# What Does a SWIM-Type Domain Ask of a Binder?

Begin with one aspartate, the second of two in a row, in a loop with phenylalanines close by on either side. It is charged, yet its neighbors are largely greasy. What should a binder place against a spot like that?

The target is a SWIM-type domain-containing protein from Lampyrinae, the firefly group. The binder is a minibinder of 80 residues.

Target sequence: MALVRELSFALLNDAEESYKQNGKFLEEVLQSLHDVFGEVFVKSADFLETGEVVRYETPNAIRAVLKVGNKKEVYTLFDDINFCHCGTFARVLSGEGLLTCEHVLAARLARISGRMKVNRLTDLQYVEFVSDLVDYIKE

Starting binder sequence: QKKKYYKLLVIDHEKDIFYEFQLDSNGKLEPIGSNSPPSKELLESVKAKVQNFLKKNPDKYFKKIDLSDDVKIYIFPSFI

The predicted pose of the binder on its target:
């Protein structure tokens, strides 16, 4: 499991390098992502087409929080962090063999492809966003 | 090869203070974007508590632990 996880996440780094070189996701990269992430990849791609990933930064851009969502649902994430409070990620946490959820993967793909919108927060608003997330995931 | 790190959120409910840290794979703990840097005592306590917890619990997933009755630590693994 750990080795498979390491190789799977290394594929995302390879996809990022490929995107830098080619300006698009190559078909072979998309196929590899689908082979590794399965249904979660399909859902993440669909989420990118029908929703949005927004990065909210503090004024000095040192801290940020992501909103990944559409009209029906919005999830709060940290960039480059494998965590979400969605039902799919609950299955990751329960050991069902999933590596991540469609929201975390969509956020990573949006980062790779330059599809994040960037908005600003005050430092107080940032703390409120993070506090709401923490309250949401309280035991 | 990219190395795993952890994001830490430390919330002091008594003082109503929020801290954010990054803990790298070498055990280096850095505060993130704080106008009021954490005290040396807090840094040492957080580092000791989190490193001991992770040594006993080499999980790859989110965890919450208590530093004290009023201070909570939330541990998030990096994507890698």
């Amino acid at each position: 499991m750990a080795l498979v996880r390491e190789l799977s996440f290394a594929l995302l780094n390879d996809a990022e390098e490929s995107y830098k070189q080619n300006g698009k996701f190559l078909e072979e990269v998309l196929q590899s992502l689908h082979d590794v992430f399965g249904e979660v990849f399909v859902k993440s791609a669909d989420f990118l087409e029908t929703g949005e990933v927004v990065r909210y930064e503090t004024p000095n851009a040192i801290r940020a929080v992501l909103k990944v969502g559409n009209k029906k649902e919005v999830y709060t994430l940290f960039d480059d962090i494998n965590f979400c409070h969605c039902g799919t990620f609950a299955r990751v946490l329960s050991g069902e063999g999933l590596l991540t959820c469609e929201h975390v993967l969509a956020a990573r793909l949006a980062r790779i492809s330059g599809r994040m919108k960037v908005n600003r927060l005050t430092d107080l608003q940032y703390v409120e966003f993070v506090s709401d997330l923490v309250d949401y995931i309280k035991e | 090869q990219k190395k795993k790190y952890y994001k830490l959120l430390v919330i002091d409910h008594e003082k109503d203070i929020f801290y954010e840290f990054q803990l790298d794979s070498n055990g280096k703990l850095e505060p993130i974007g704080s106008n009021s840097p954490p005290s040396k005592e807090l840094l040492e306590s957080v580092k000791a508590k989190v490193q001991n917890f992770l040594k006993k619990n080499p999980d790859k997933y989110f965890k919450k632990i208590d530093l004290s009755d009023d201070v909570k630590i939330y541990i998030f693994p990096s994507f890698i």

The aspartate is the target's D80, in the loop running F78, D79, D80, I81, N82, F83. Around it lie target helices that supply R5 and F9 on one side and V127, V130, V134 and K138 on another. In the starting binder, Y5 hydrogen-bonds to D80, and F79 pairs with it backbone to backbone. Strands 1, 2 and 5 of the binder add mostly hydrophobic side chains.

Structures and binding effects alike are computed here, so treat them as a model's reasonable guesses rather than measurements. Each mutant is compared with the baseline, the best design so far.

## 1. E20Q + I32T

Hypothetically, would E20Q + I32T make this binder worse at binding the target or better? Far worse, by prediction, so the baseline stays as it is.

E20 sits on binder strand 2 and hydrogen-bonds to the target's Y126. I32, on strand 3, packs against the target's R63. For the mutant, the model finds no placement it trusts, so the new contacts can't be read. Glutamine can still hydrogen-bond, and the contacts don't explain so large a fall.

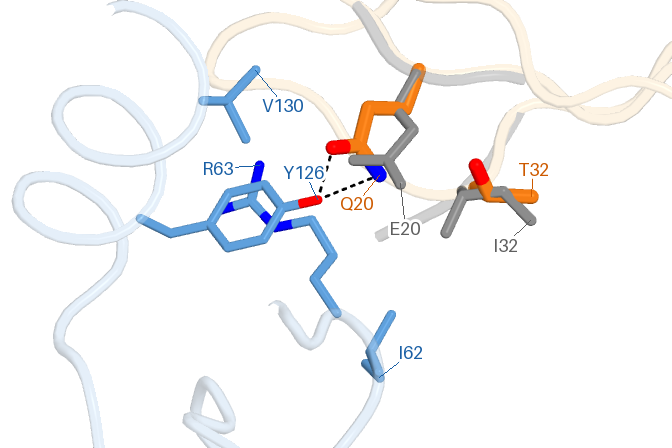
Close-up of E20Q and I32T with target residues I62, R63, Y126 and V130; the old side chains are gray, the new ones orange and the target's residues blue. In every panel, a dashed line is a polar contact in that particular model; only those that persist from model to model count as bonds in the text.

## 2. E20M + K64A + F79L

If the binder carried E20M + K64A + F79L, would its binding to the target get stronger? No, it is predicted to weaken instead, and the baseline is unchanged.

M20 gives up the hydrogen bond to Y126 and rests on the target's F78 and V130. K64, on strand 4, had a salt bridge with the target's E139; A64 touches nothing steadily. In the loop near the binder's end, L79 keeps F9, D80, N82 and the backbone pairing with D80, but loses L12 and V104. Nearby, L9 trades F78 and V130 for V134 and I137, while I11 trades V134 for K138. Alanine has no charge to offer E139, which may contribute to the loss, but the three substitutions can't be separated.

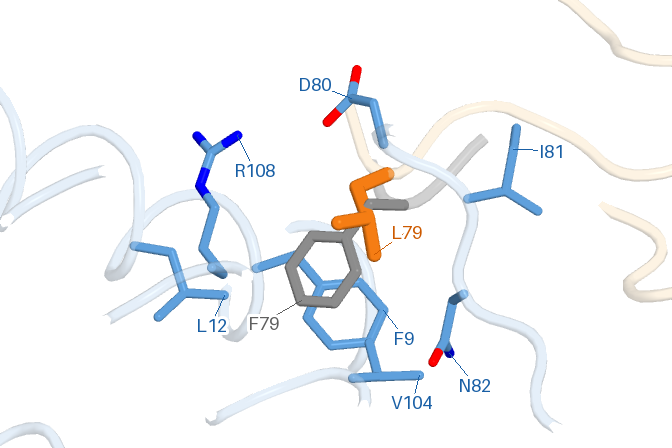
Close-up of F79L with target residues F9, L12, D80, I81, N82, V104 and R108.

## 3. F62Y + F79M

What happens to predicted affinity with F62Y + F79M? It rises, and this mutant becomes the baseline.

F62 is a loop residue that packs on the target's F83 and I137. Y62 lets go of I137, but hydrogen-bonds to the backbone of N82 and packs on N82, F83, F89 and L93. M79 keeps F9, D80, N82, V104 and the backbone pairing with D80; it gains I81 and loses L12. Tyrosine keeps the aromatic ring and adds a polar group, which probably suits a patch where N82 lies beside F83. How much each substitution contributes remains unknown.

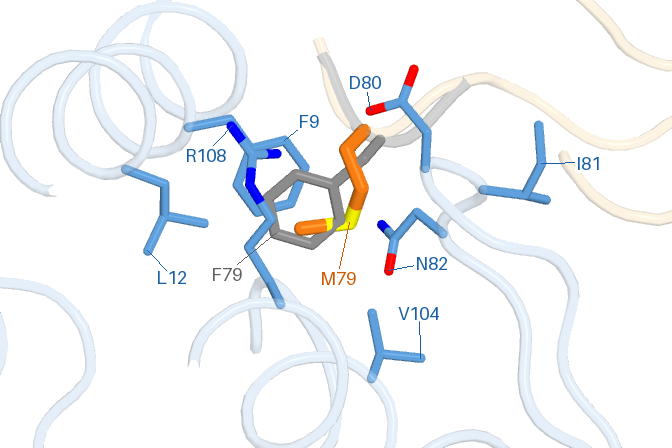
Close-up of F79M with target residues F9, L12, D80, I81, N82, V104 and R108.

## 4. F18W + Y74H + I80N

Does F18W + Y74H + I80N strengthen how the binder holds onto the target? Yes, the model expects stronger binding, and the baseline moves again.

On strand 2, F18 packs on the target's Y126, V127 and V130. W18 leaves Y126, keeps both valines, adds V134 and hydrogen-bonds to S131. On strand 5, H74 keeps I137 but loses the V134 contact that Y74 had. At the chain's end, I80 only brushes the helix around F9 and N13, whereas N80 hydrogen-bonds to N13. Elsewhere, L9 swaps V130 for V134, and I11 and H13 both reach K138. Tryptophan is a large aromatic that can also hydrogen-bond, a plausible match for valines beside a serine, though three substitutions share the gain.

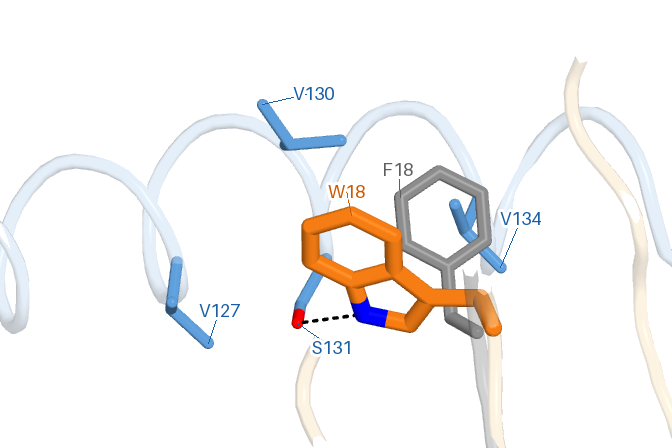
Close-up of F18W, the old binder laid onto the new pose, with target residues V127, V130, S131 and V134.

## 5. E20F + N35M + P77W

Would E20F + N35M + P77W make this binder worse at binding the target or better? Much worse, the model predicts, and the baseline is kept.

In the current baseline, E20 does two jobs: it packs on F78 and Y126, and it hydrogen-bonds to Y126. N35, in a loop, makes only slight contact with V127, and P77, on strand 5, only grazes I81 and N82. The mutant has no reliable predicted placement, so its contacts stay unknown. Phenylalanine's side chain can't hydrogen-bond as glutamate's does, which may be part of the trouble.

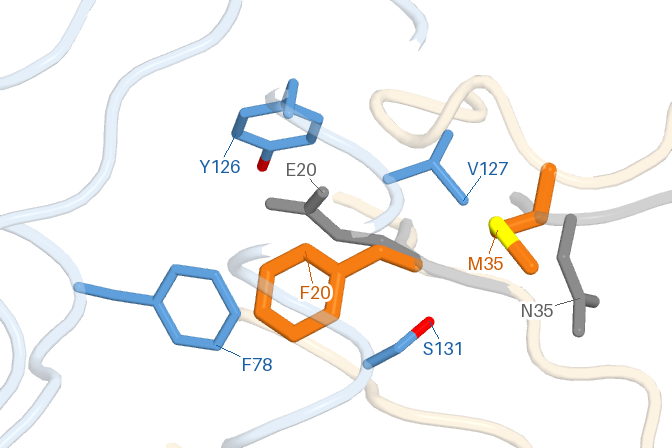
Close-up of E20F and N35M, the variant laid onto the earlier design's pose, with target residues F78, Y126, V127 and S131.

## 6. H13E + W18I

If the binder carried H13E + W18I, would it bind the target more strongly? No, predicted binding stays about the same, and the baseline is retained.

H13, a loop residue, packs on the target's K138; E13 makes no steady contact. I18 holds V130 and S131 but loses V127, V134 and the hydrogen bond to S131. Around them, L9 gains V130, and K60 packs on R5 despite the like charges. I11 drops K138, E20 drops F78, and I32's backbone loses its hydrogen bond to R63. On paper this looks like a net loss, and the contacts don't explain why the prediction holds level.

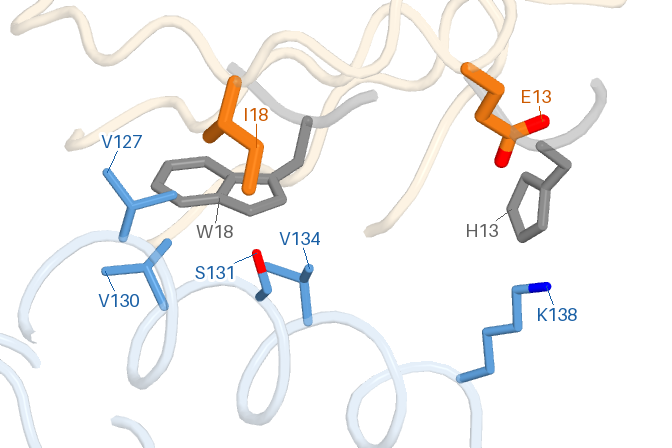
Close-up of W18I and H13E with target residues V127, V130, S131, V134 and K138.

## 7. Y61V + F76R

How does predicted affinity change with Y61V + F76R? It falls sharply, so the baseline stands.

Y61, in a loop, packs on the target's R5 and V92. F76, on strand 5, packs on I81, F83 and I137. The model offers no dependable arrangement for the mutant. Arginine brings a positive charge to a place where F76 met three hydrophobic residues, a likely mismatch, though Y61V changes at the same time.

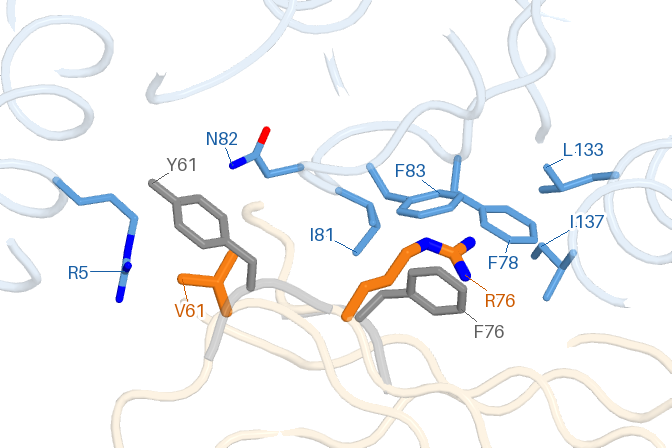
Close-up of F76R and Y61V, the variant laid onto the earlier design's pose, with target residues R5, F78, I81, N82, F83, L133 and I137.

## 8. I11Y + S78N

Does I11Y + S78N strengthen the binder's hold on the target? No, binding is predicted to stay roughly where it was, and the baseline doesn't change.

On strand 1, Y11 keeps I11's packing on V134 and K138 and adds a hydrogen bond to K138. In the loop after strand 5, N78 makes the same light contact with D80 and I81 that S78 did. L9 gains I137, but Y5 loses I81, W18 loses its hydrogen bond to S131, and E20 no longer packs on Y126. The new polar contact may simply be offset by those losses.

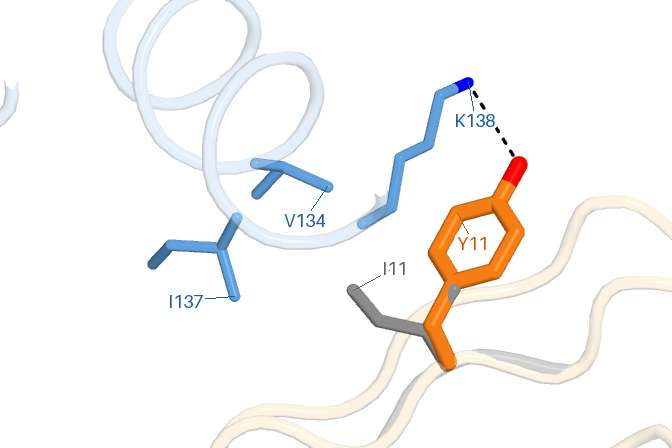
Close-up of I11Y with target residues V134, I137 and K138.

## 9. L9V + I32W

Would L9V + I32W make the binder better or worse at binding the target? Worse, according to the prediction, and the baseline remains.

V9, on strand 1, packs on the same two target residues as L9: F78 and V134. W32 moves to I62, giving up I32's packing on R63 and its backbone hydrogen bond there. Elsewhere, I11 and H13 shift from K138 to Y136, Y61 gains a hydrogen bond to R5, and D16 loses its salt bridge with K138. Losing that pairing of opposite charges may weaken the hold, but neither substitution can be blamed alone.

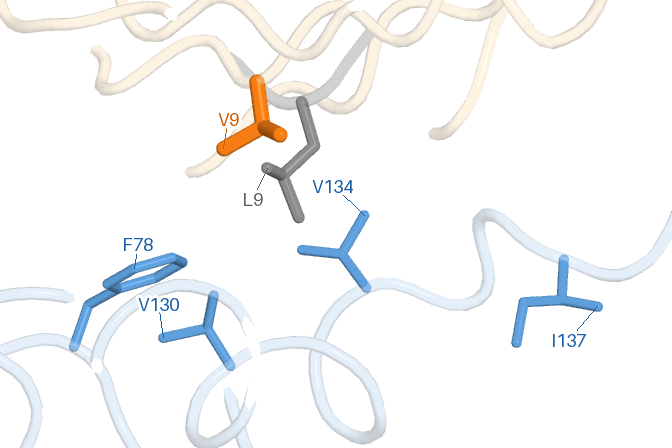
Close-up of L9V with target residues F78, V130, V134 and I137.

## 10. G33A + K60D

If the binder carried G33A + K60D, would its binding to the target get stronger? Yes, by prediction, and this mutant is the new baseline.

G33, on strand 3, lightly touches R63 and Y126; A33 packs on Y126. K60, in a loop, has no steady contact in the baseline, while D60 packs on R5 and forms a salt bridge with it. Negative against positive is a sensible pairing and may help, but the gain belongs to both substitutions together.

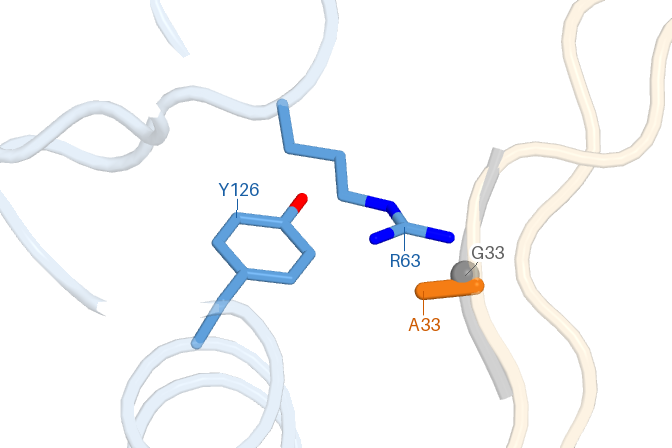
Close-up of G33A with target residues R63 and Y126.

## 11. Y5D + W18K

What does Y5D + W18K do to predicted affinity? It drops steeply, and the baseline is not replaced.

Y5, in the first loop, packs on I81; D5 has no steady contact. W18 covers V127, V130 and V134 and hydrogen-bonds to S131, while K18 only skims V134. There are gains: A33 packs on R63, Y61 on L93 and F76 on F78. K2 also leaves the neighborhood of R108 and R111, though K7 loses I81. A charged lysine is probably a poor substitute for an aromatic among valines.

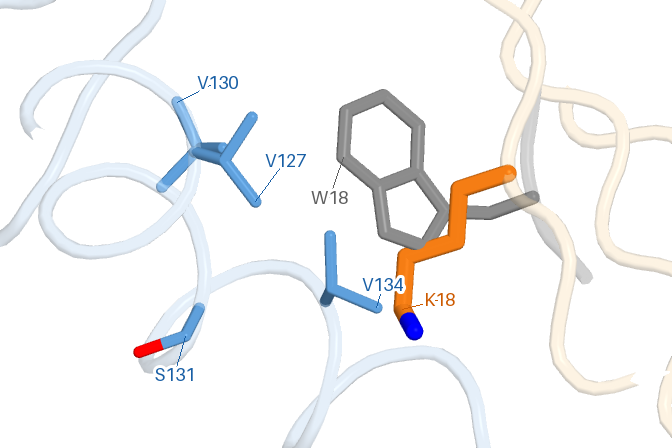
Close-up of W18K with target residues V127, V130, S131 and V134.

## 12. K4F + E20K + Y62R

Does K4F + E20K + Y62R help the binder hold onto the target? No, binding is predicted to get far weaker, and the baseline carries on.

K4, in the first loop, has no steady contact to lose. E20 packs on F78 and Y126 and hydrogen-bonds to Y126. Y62 packs on F83 and L93. The model can't place the mutant with confidence, so what replaces these contacts is unknown. Arginine's charge is likely a poor fit for the hydrophobic pair that Y62 covers, but it is one change of three.

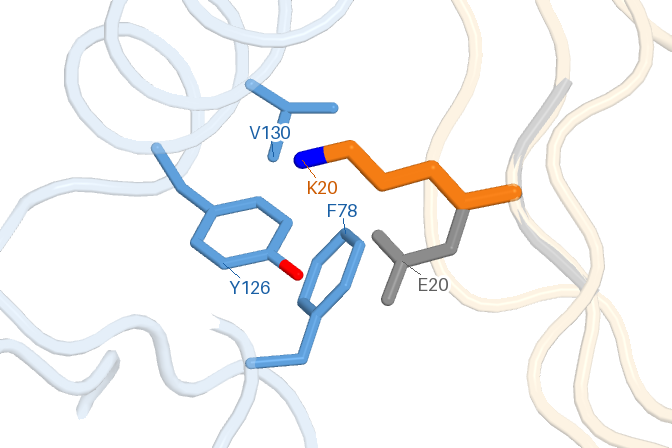
Close-up of E20K, the variant laid onto the earlier design's pose, with target residues F78, Y126 and V130.

## 13. E20K + F76W

Would E20K + F76W make this binder worse at binding the target or better? Far worse, by prediction, and the baseline holds.

E20 has the same role as before, at F78 and Y126. F76 packs on I81 and F83. Once more, no trustworthy arrangement emerges. Tryptophan stays aromatic but is bulkier than phenylalanine, so it may not fit against the loop; E20K could equally be responsible.

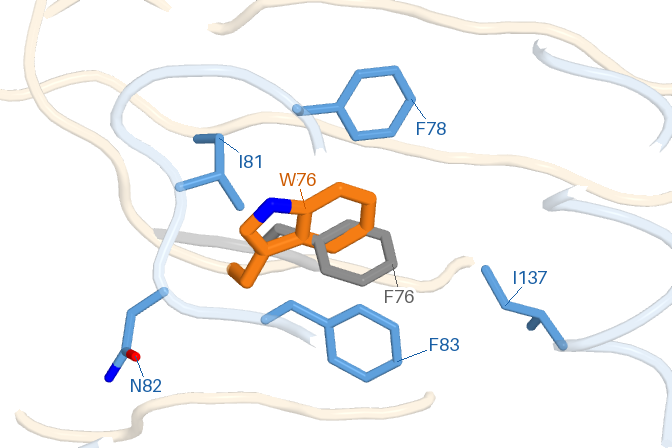
Close-up of F76W, the variant laid onto the earlier design's pose, with target residues F78, I81, N82, F83 and I137.

## 14. W18L + M79H

If the binder carried W18L + M79H, would it bind more strongly? No, it is expected to bind much more weakly, and the baseline is unchanged.

L18 keeps only V130, losing V127, V134 and the hydrogen bond to S131. H79 keeps F9, D80, I81, N82 and the backbone pairing with D80, but exchanges V104 for R108. L9 gains V130, Y61 gains L93 and Y62 gains I137. Against that, I11 loses K138, D16 loses its salt bridge with K138, and E20 loses F78. Histidine is more polar than methionine, perhaps a poorer partner for F9 and I81, though the two substitutions remain entangled.

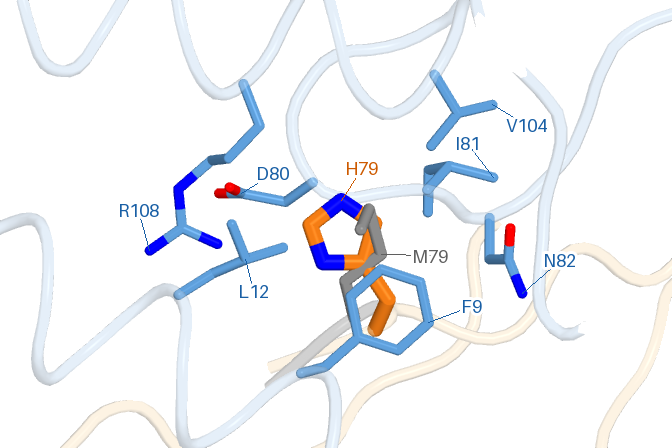
Close-up of M79H with target residues F9, L12, D80, I81, N82, V104 and R108.

## 15. D60L + H74R

How does predicted affinity respond to D60L + H74R? It holds steady, so the baseline is kept.

L60 barely meets R5, and the salt bridge is gone. R74 still packs on I137 and adds a hydrogen bond to that residue's backbone. W18 also packs on S131, Y61 hydrogen-bonds to N82, and L9 loses V134. A lost charge pair may be balanced by new polar contacts, but this pairing can't show what either substitution does alone.

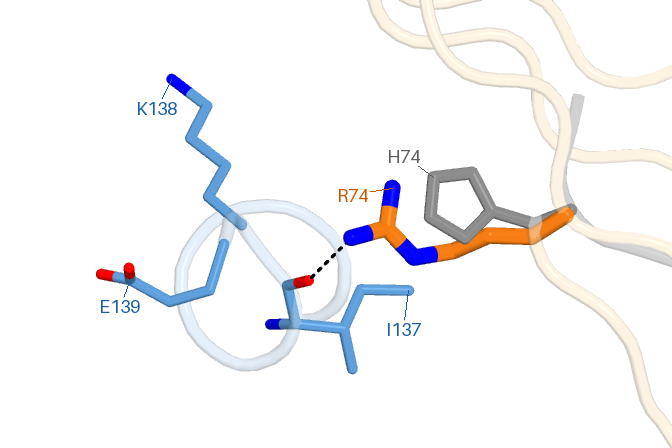
Close-up of H74R with target residues I137, K138 and E139.

## 16. L9F + E20R + S78N

Does L9F + E20R + S78N strengthen the binder's grip? No, the model predicts far weaker binding, and the baseline survives.

L9 packs on F78 and V134, E20 works at F78 and Y126, and S78 lightly touches D80 and I81. No confident placement shows what follows. S78N was also present in I11Y + S78N, where predicted binding held level, so suspicion falls more on L9F and E20R. Arginine reverses glutamate's charge, which may be costly beside Y126.

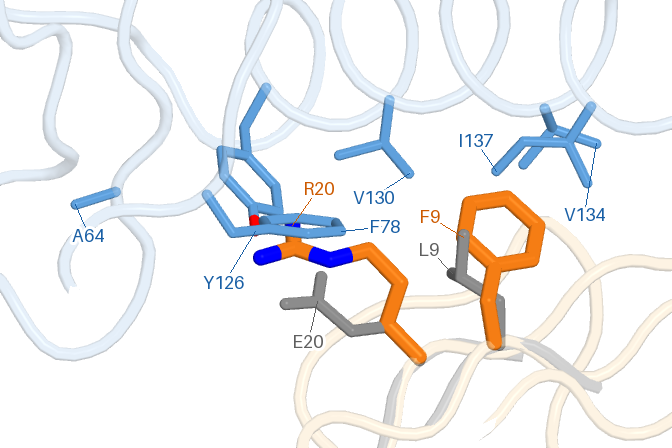
Close-up of L9F and E20R, the variant laid onto the earlier design's pose, with target residues A64, F78, Y126, V130, V134 and I137.

## 17. K2S + I11Y + Y61F

Would K2S + I11Y + Y61F make the binder better or worse at binding the target? Neither, by prediction, and the baseline stays put.

K2, near the start of the chain, sits close to the like-charged R108 and R111; S2 has no steady contact. Y11 keeps K138 but loses V134. F61 keeps R5 and spreads onto F89, V92 and L93, as its more hydrophobic character might favor. L9 gains I137, but K7 loses I81, W18 loses its hydrogen bond to S131, and D60 comes near the like-charged E6. No clear advantage emerges from the mixture.

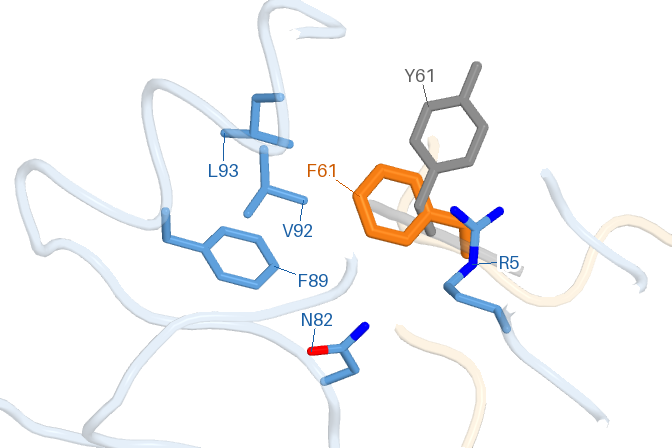
Close-up of Y61F with target residues R5, N82, F89, V92 and L93.

## The best design

The overall best is the G33A + K60D mutant, which also carries F62Y, F79M, F18W, Y74H and I80N. It is predicted to bind far better than the starting design, with a confident modelled interface.

Final binder sequence: QKKKYYKLLVIDHEKDIWYEFQLDSNGKLEPIASNSPPSKELLESVKAKVQNFLKKNPDDYYKKIDLSDDVKIHIFPSMN

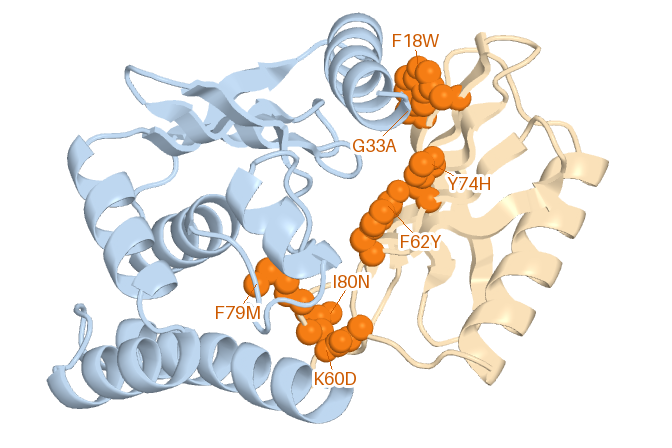
The whole final complex, target pale blue and binder pale orange, with the side chains that differ from the start shown as orange spheres.

## What does this target want from a binder?

The predictions favor a mostly hydrophobic and aromatic surface, with a few well-placed polar groups.

At position 18, facing V127, V130, S131 and V134, they favor tryptophan. Isoleucine appears in a mutant that holds level, while leucine and lysine appear in mutants that fall far. At 76, against I81 and F83, phenylalanine is the safe choice; mutants with arginine or tryptophan there both drop sharply. At 9, leucine suits F78 and V134, and mutants with valine or phenylalanine do worse.

Beside D80, position 79 favors methionine, with its backbone pairing intact; mutants with leucine or histidine lose ground. At 62, tyrosine suits F83 and L93.

Position 20 favors glutamate, which both packs and hydrogen-bonds at Y126. Every mutant that replaces it, with glutamine, methionine, phenylalanine, lysine or arginine, is predicted to be worse, though always alongside other changes. Aspartate at 60 can pair with R5, but D60L + H74R holds level, so that salt bridge may not be essential.

What should be avoided? Chiefly, positive charge at 18, 20, 62 or 76. Positions 11 and 74 look more forgiving. Since every mutant combines substitutions, these remain leanings to test one change at a time.